Researcher: The target is a DUF306 domain-containing protein from Chitinophaga, possibly a single domain of it.

Its sequence: MKRMFVMGCLLAAVSTWTACSHSKSATGATSNATSENPSLLYDKDWRLVSMQGELVDTAGMHRIPAIRFGKSDHRVSGNGGCNGMGGTFTVTGDKLHFSPLISTKMACPNLDVENKYFKLLDQATRFEVSEGRLELFNDSGSILLFANP

The starting nanobody: QVQLVESGGGVVQPGRSLRLSCAASGSIDSISVIGWYRQAPGKQRELVASINIGDGSTNYADSVKGRFTISRDNSKNTMYLQMNSLKPEDTAVYYCYAANFPEDDDFPGDFDIYWGQGTQVTVSS

Where is the site?

Modeller: It spans target strands carrying A66 to R68, R75 to N79 and G84 to G87, plus loops including D45, R63 and P100 to A107. Numbering is sequential along each chain, with no antibody scheme. All structures and binding outcomes here are computed, not measured.

Researcher: Call the best nanobody so far the parent. Does N52F+D106E+P108A leave its affinity intact?

Modeller: No, predicted affinity drops sharply. In the parent, CDR2's N52 hydrogen-bonds to the target's K105 backbone, while in CDR3, D106 forms a salt bridge with target R63 and P108 rests on target S77 and G78. The design has no reliable placement, and no single substitution can be blamed.

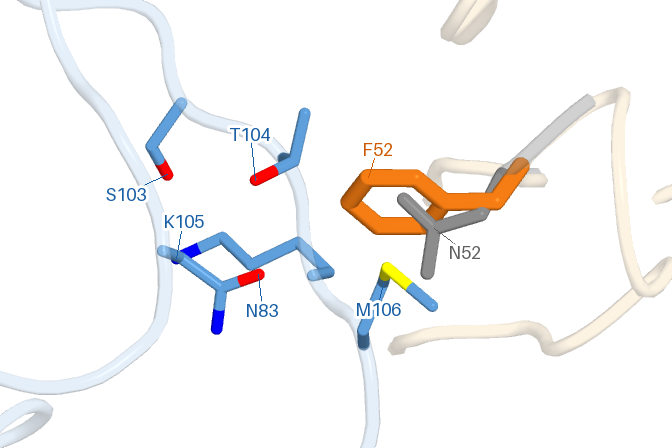
N52F overlaid on the parent's pose near target S103 to M106, with the old side chain gray, the new orange and target residues blue. These views use one predicted model apiece and draw its polar contacts as dashes; the discussion ignores those that don't recur across predictions.

Researcher: Characterise the binding outcome of D55W+F111L.

Modeller: Severely impaired binding is predicted, with no dependable pose. CDR2's D55 only grazes target M106, but CDR3's F111 covers target R75 to S77, G86 and G87. Glycines leave backbone exposed, which a flat ring may cover better than leucine.

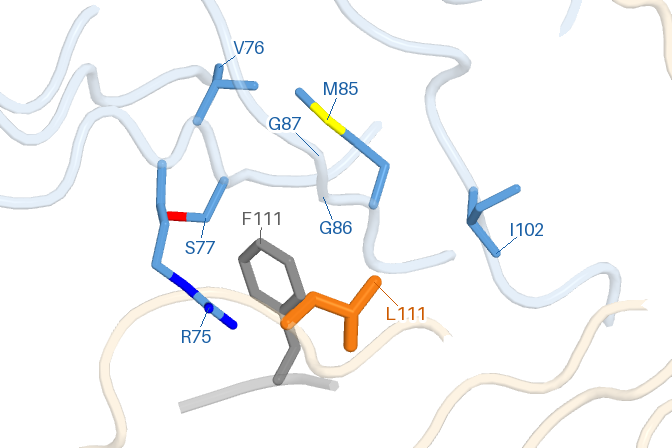
F111L overlaid on the parent's pose near target R75 to S77, G86 and G87.

Researcher: Does N52S+S57N+D106H reduce the hold on the target?

Modeller: No, the predicted hold becomes firmer, and this becomes the parent. In CDR2, S52 keeps the bond to target K105's backbone and packs against target M106. N57 also bonds to that backbone, where serine hardly reached, and D55 now engages target M106 and A107's backbone. H106 gives up the salt bridge and finds no steady partner, so the gain plausibly comes from CDR2.

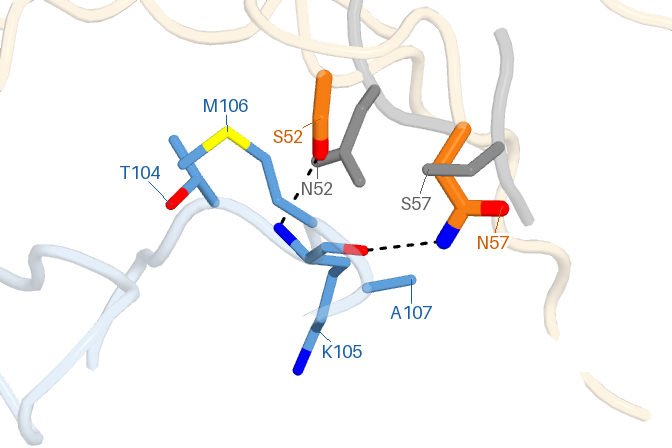
N52S+S57N beside target T104 to A107.

Researcher: Following P102Y+P108A, how does the binder compare with the parent?

Modeller: It is predicted to bind better, and both CDR3 substitutions carry forward. A108 still touches target A66 and I67, but trades packing on S77 and G78 for backbone hydrogen bonds to target D45 and N79. Alanine has the backbone NH that proline lacks, which may help. Y102 makes no lasting contact where proline brushed target R63. Nearby, binder E103 gains a salt bridge to R63, and H106 meets target R68.

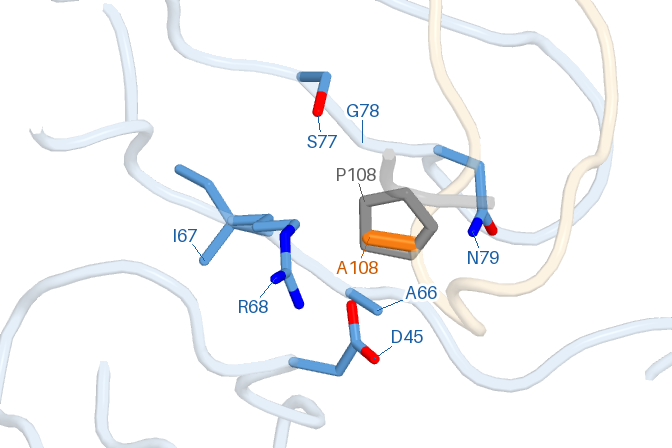
P108A among target D45, A66 to R68 and S77 to N79.

Researcher: Which direction does affinity move with A108K+D110Q?

Modeller: Steeply downward, in the prediction. K108 loses alanine's bonds and packing and merely skims target R68, perhaps being too long. Neutral Q110 loses CDR3's salt bridge to target R75. Binder D112 picks that up, but H106 and F107 both lose contacts.

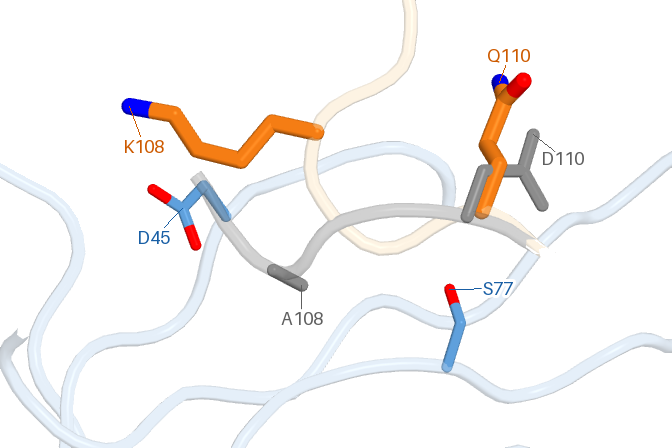
A108K+D110Q near target D45 and S77, with the parent overlaid on the new pose.

Researcher: Does S52Y+F111V+I113M leave affinity intact?

Modeller: No, modelled affinity falls greatly, and the pose is uncertain. Tyrosine may crowd the target's K105 loop, valine offers less surface to the glycine patch, and methionine puts a more flexible chain where CDR3's I113 meets target I102. Any could contribute.

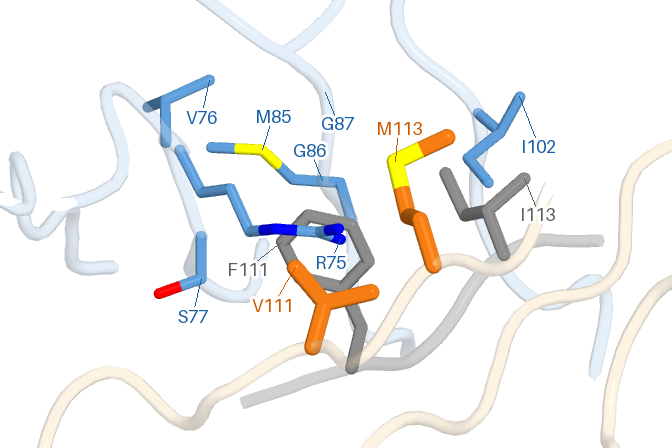
F111V+I113M near target R75 to S77, G86, G87 and I102.

Researcher: Characterise the outcome of N57K+A108G.

Modeller: Predicted binding is much impaired. K57 touches target A107 instead of bonding to K105's backbone. G108 bonds to target S77 and G78 instead of D45 and N79, and leaves A66 and I67. Alanine's methyl may help hold the loop in position.

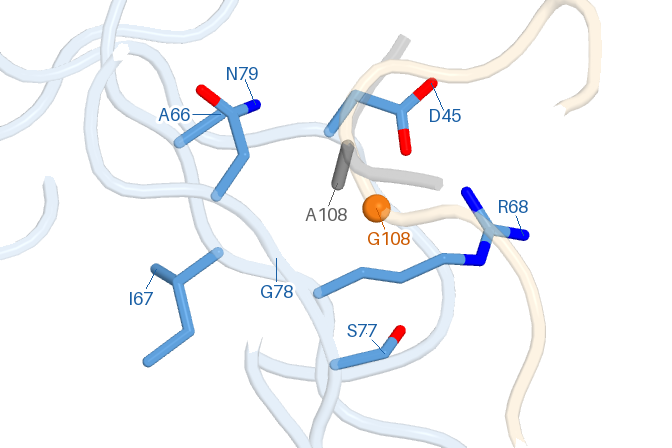
A108G among target D45, A66, I67 and S77 to N79.

Researcher: Does E103P+I113V loosen the hold?

Modeller: No, the computed hold tightens, making this the parent. P103 replaces glutamate's packing and salt bridge at target R63 with a backbone hydrogen bond, and V113 retains the contact with target I102. Proline may steady CDR3, but the contacts alone don't explain the gain.

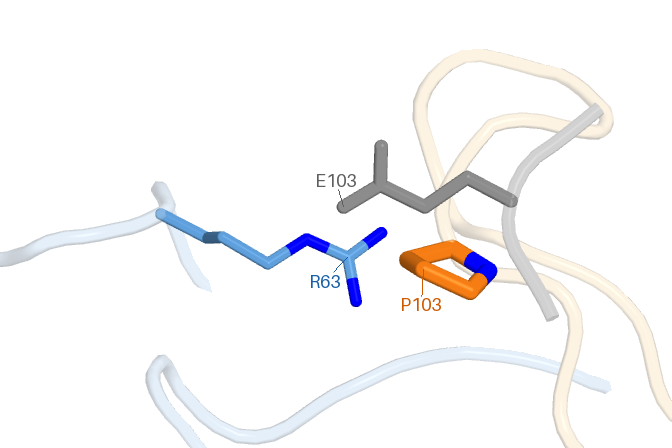
E103P beside target R63.

Researcher: How does N57E+H106D compare with that parent?

Modeller: It is predicted to bind far worse. E57 rests on target A107 and loses the K105 backbone bond, possibly because glutamate lacks asparagine's hydrogen-bond donor. D106 gives up histidine's contact with target R68, and CDR3 backbone bonds to target R63 and N79 disappear.

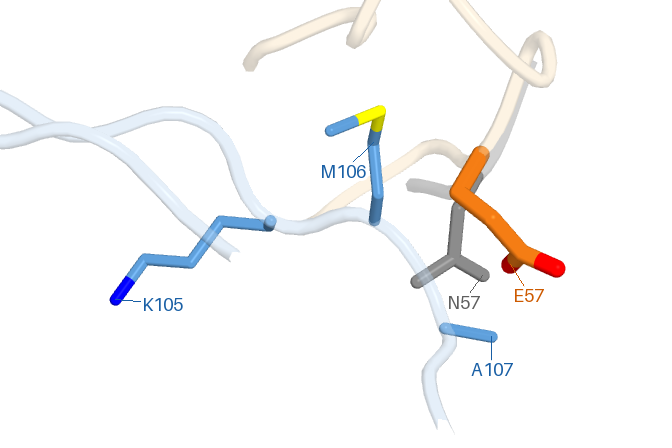
N57E beside target K105, M106 and A107.

Researcher: Which way does affinity move with S52L+P103S+A108Y?

Modeller: Far downward, by prediction, with no trustworthy pose. Leucine cannot make serine's side-chain bond to target K105, S103 may loosen the backbone that meets target R63, and tyrosine may be too large against target A66 and I67.

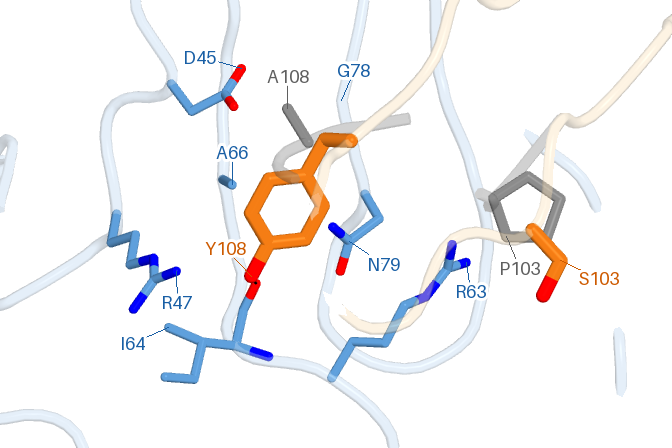
A108Y+P103S near target D45, R63, A66 and N79.

Researcher: Does affinity survive A108P+V113I intact?

Modeller: No, a large drop is predicted. Both restore starting residues. I113 touches target I102 as valine does, whereas P108 shifts onto target R68 and S77 and loses the backbone bonds to D45, R63 and N79. Binder P103, H106 and F107 also lose contacts. Proline is the likelier cause, though it isn't isolated.

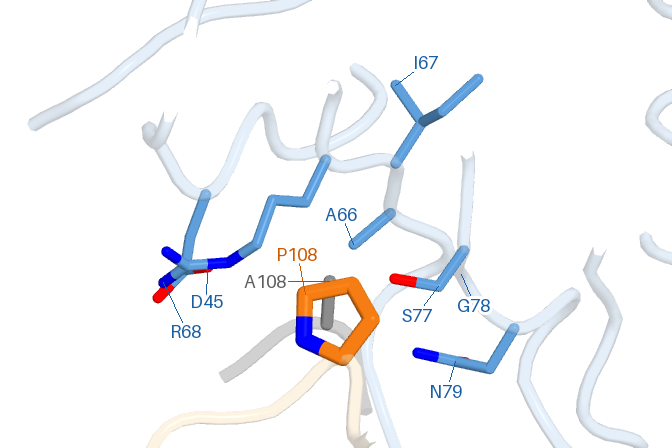
A108P among target D45, A66 to R68 and S77 to N79.

Researcher: Characterise binding with S32N+F107R.

Modeller: It is predicted to be impaired, though less severely. CDR1 position 32 only brushes target T104 either way. Binder F107 lies against target D45, R47, I64 and A66. Arginine gains a backbone bond to target N79 but loses that packing and brings positive charge near R47, probably repelling it.

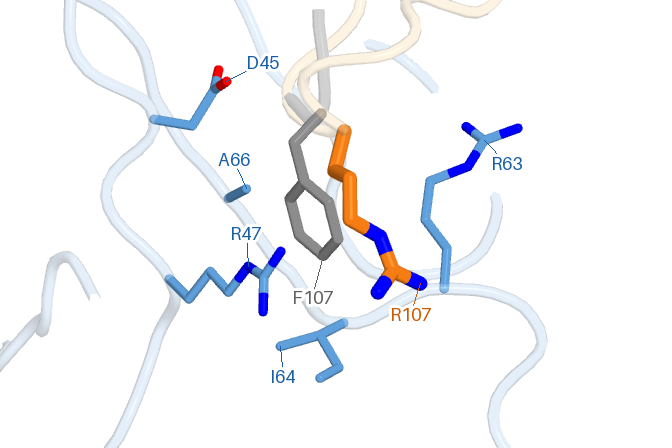
F107R near target D45, R47, I64 and A66.

Researcher: Does D110R+F111Y reduce the hold?

Modeller: Yes, the predicted hold is greatly reduced. Y111 keeps phenylalanine's contacts, adding target I102 and a hydrogen bond to target G87's backbone. R110 loses the salt bridge to target R75 and scarcely reaches S77, so the charge reversal seems the stronger suspect.

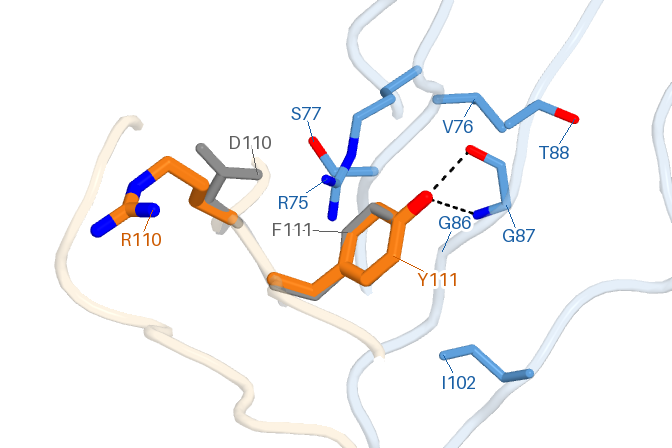
F111Y+D110R near target R75, S77, G87 and I102.

Researcher: Following D55Y+A108I+F111Y, how does binding compare?

Modeller: It is modelled as far worse than the parent's, without a credible pose. Y55 may disrupt aspartate's bond to target A107's backbone, and branched I108 may crowd target A66 and I67. Tyrosine's own effect at 111 remains unresolved.

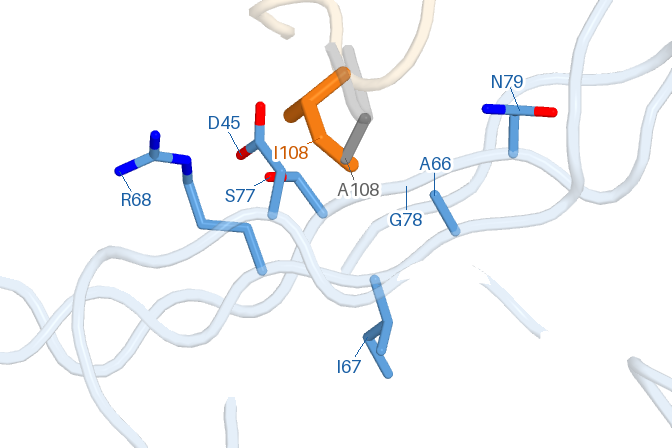
A108I among target D45, A66, I67 and N79.

Researcher: Where does affinity go with S32H+F111H+V113F?

Modeller: Sharply down, in a prediction that cannot place the binder reliably. H111 brings a more polar ring to the target's glycine patch, and F113 adds bulk beside target I102. Either seems likelier to matter than peripheral position 32.

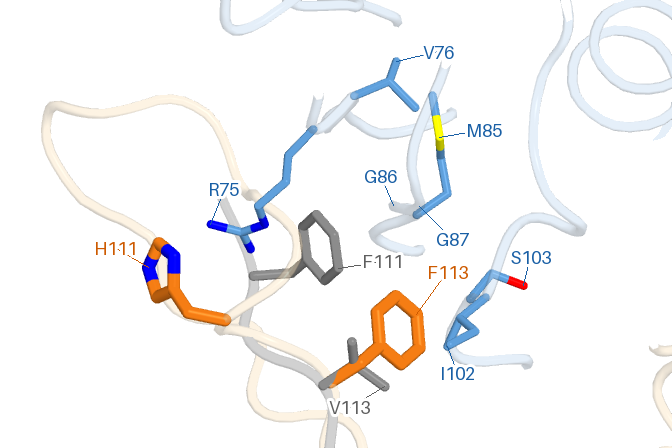
F111H+V113F overlaid on the parent's pose near target R75, G86, G87 and I102.

Researcher: Does F101R+A108G+D112E preserve affinity?

Modeller: No, expected affinity plunges, and no clear pose emerges. CDR3's F101 covers target G84, M85 and I102 to T104, an uncharged surface that probably suits arginine poorly. G108 again removes the methyl, while binder D112 hardly touches target R75 to begin with.

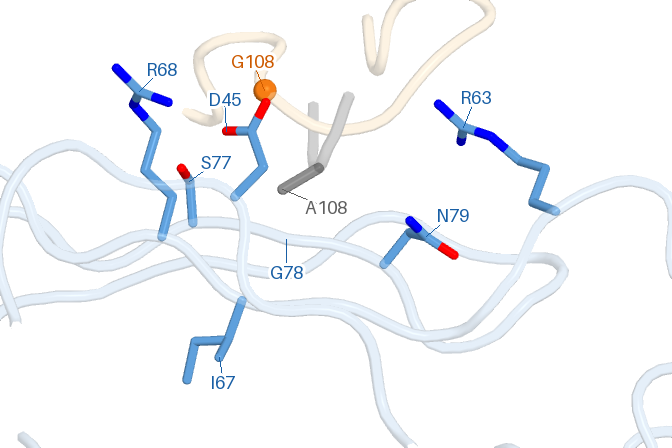
A108G near target D45, R63, I67 and N79.

Researcher: Characterise the outcome of G109N+F111L+D112W.

Modeller: Predicted binding is heavily impaired, with the placement again uncertain. CDR3's G109 bonds through its backbone to target S77, perhaps in a shape easiest for glycine. L111 removes the ring, and W112 adds bulk near target R75. Their effects can't be separated.

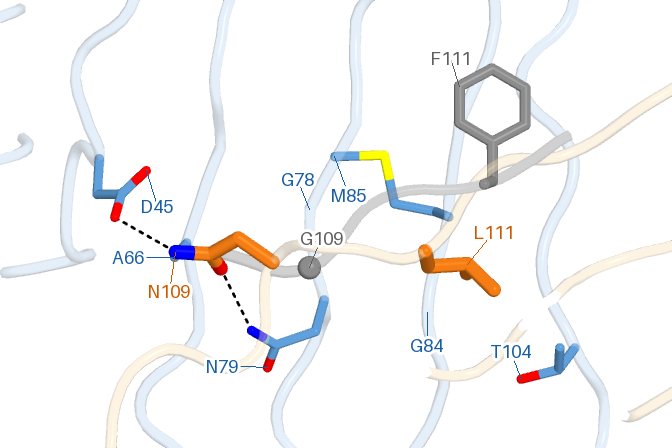
F111L+G109N with target D45, A66, G78, N79, G84 and M85.

Researcher: Which design is best overall?

Modeller: The one carrying N52S+S57N+P102Y+E103P+D106H+P108A+I113V. It is predicted to bind far better than the start, with a confidently modelled interface.

Its sequence: QVQLVESGGGVVQPGRSLRLSCAASGSIDSISVIGWYRQAPGKQRELVASISIGDGNTNYADSVKGRFTISRDNSKNTMYLQMNSLKPEDTAVYYCYAANFYPDDHFAGDFDVYWGQGTQVTVSS

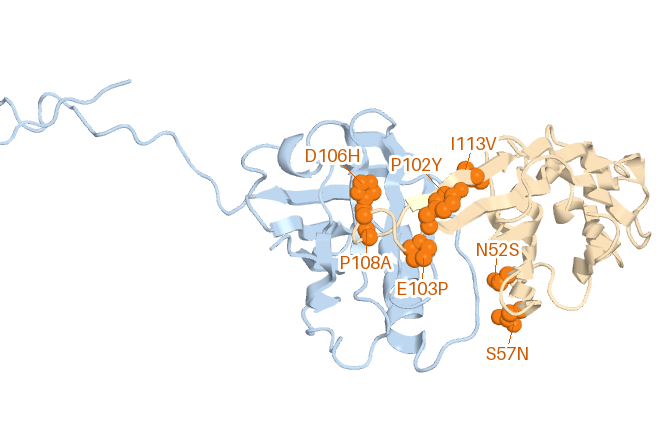
The final complex, with the target pale blue, the binder pale orange and side chains that differ from the start as orange spheres.

Researcher: What does this target want from a binder?

Modeller: The substitutions come in groups, so individual preferences are inferred. In CDR2, the predictions favor compact polar side chains, S52, D55 and N57, bonding to the target backbone at K105 and A107. In CDR3, they favor phenylalanines at 101, 107 and 111, an acidic D110 facing target R75, and small A108 and G109, whose backbones bond to the target. Binder P103 and H106 meet target R63 and R68, while binder Y37, Y97, F101, V113 and W115 surround target I102.

They disfavor designs with bulk at binder position 52, long charged side chains at 57, arginine at 101, 107 or 110, or a replacement for F111. At 108, they favor alanine over proline, glycine and every larger residue tried.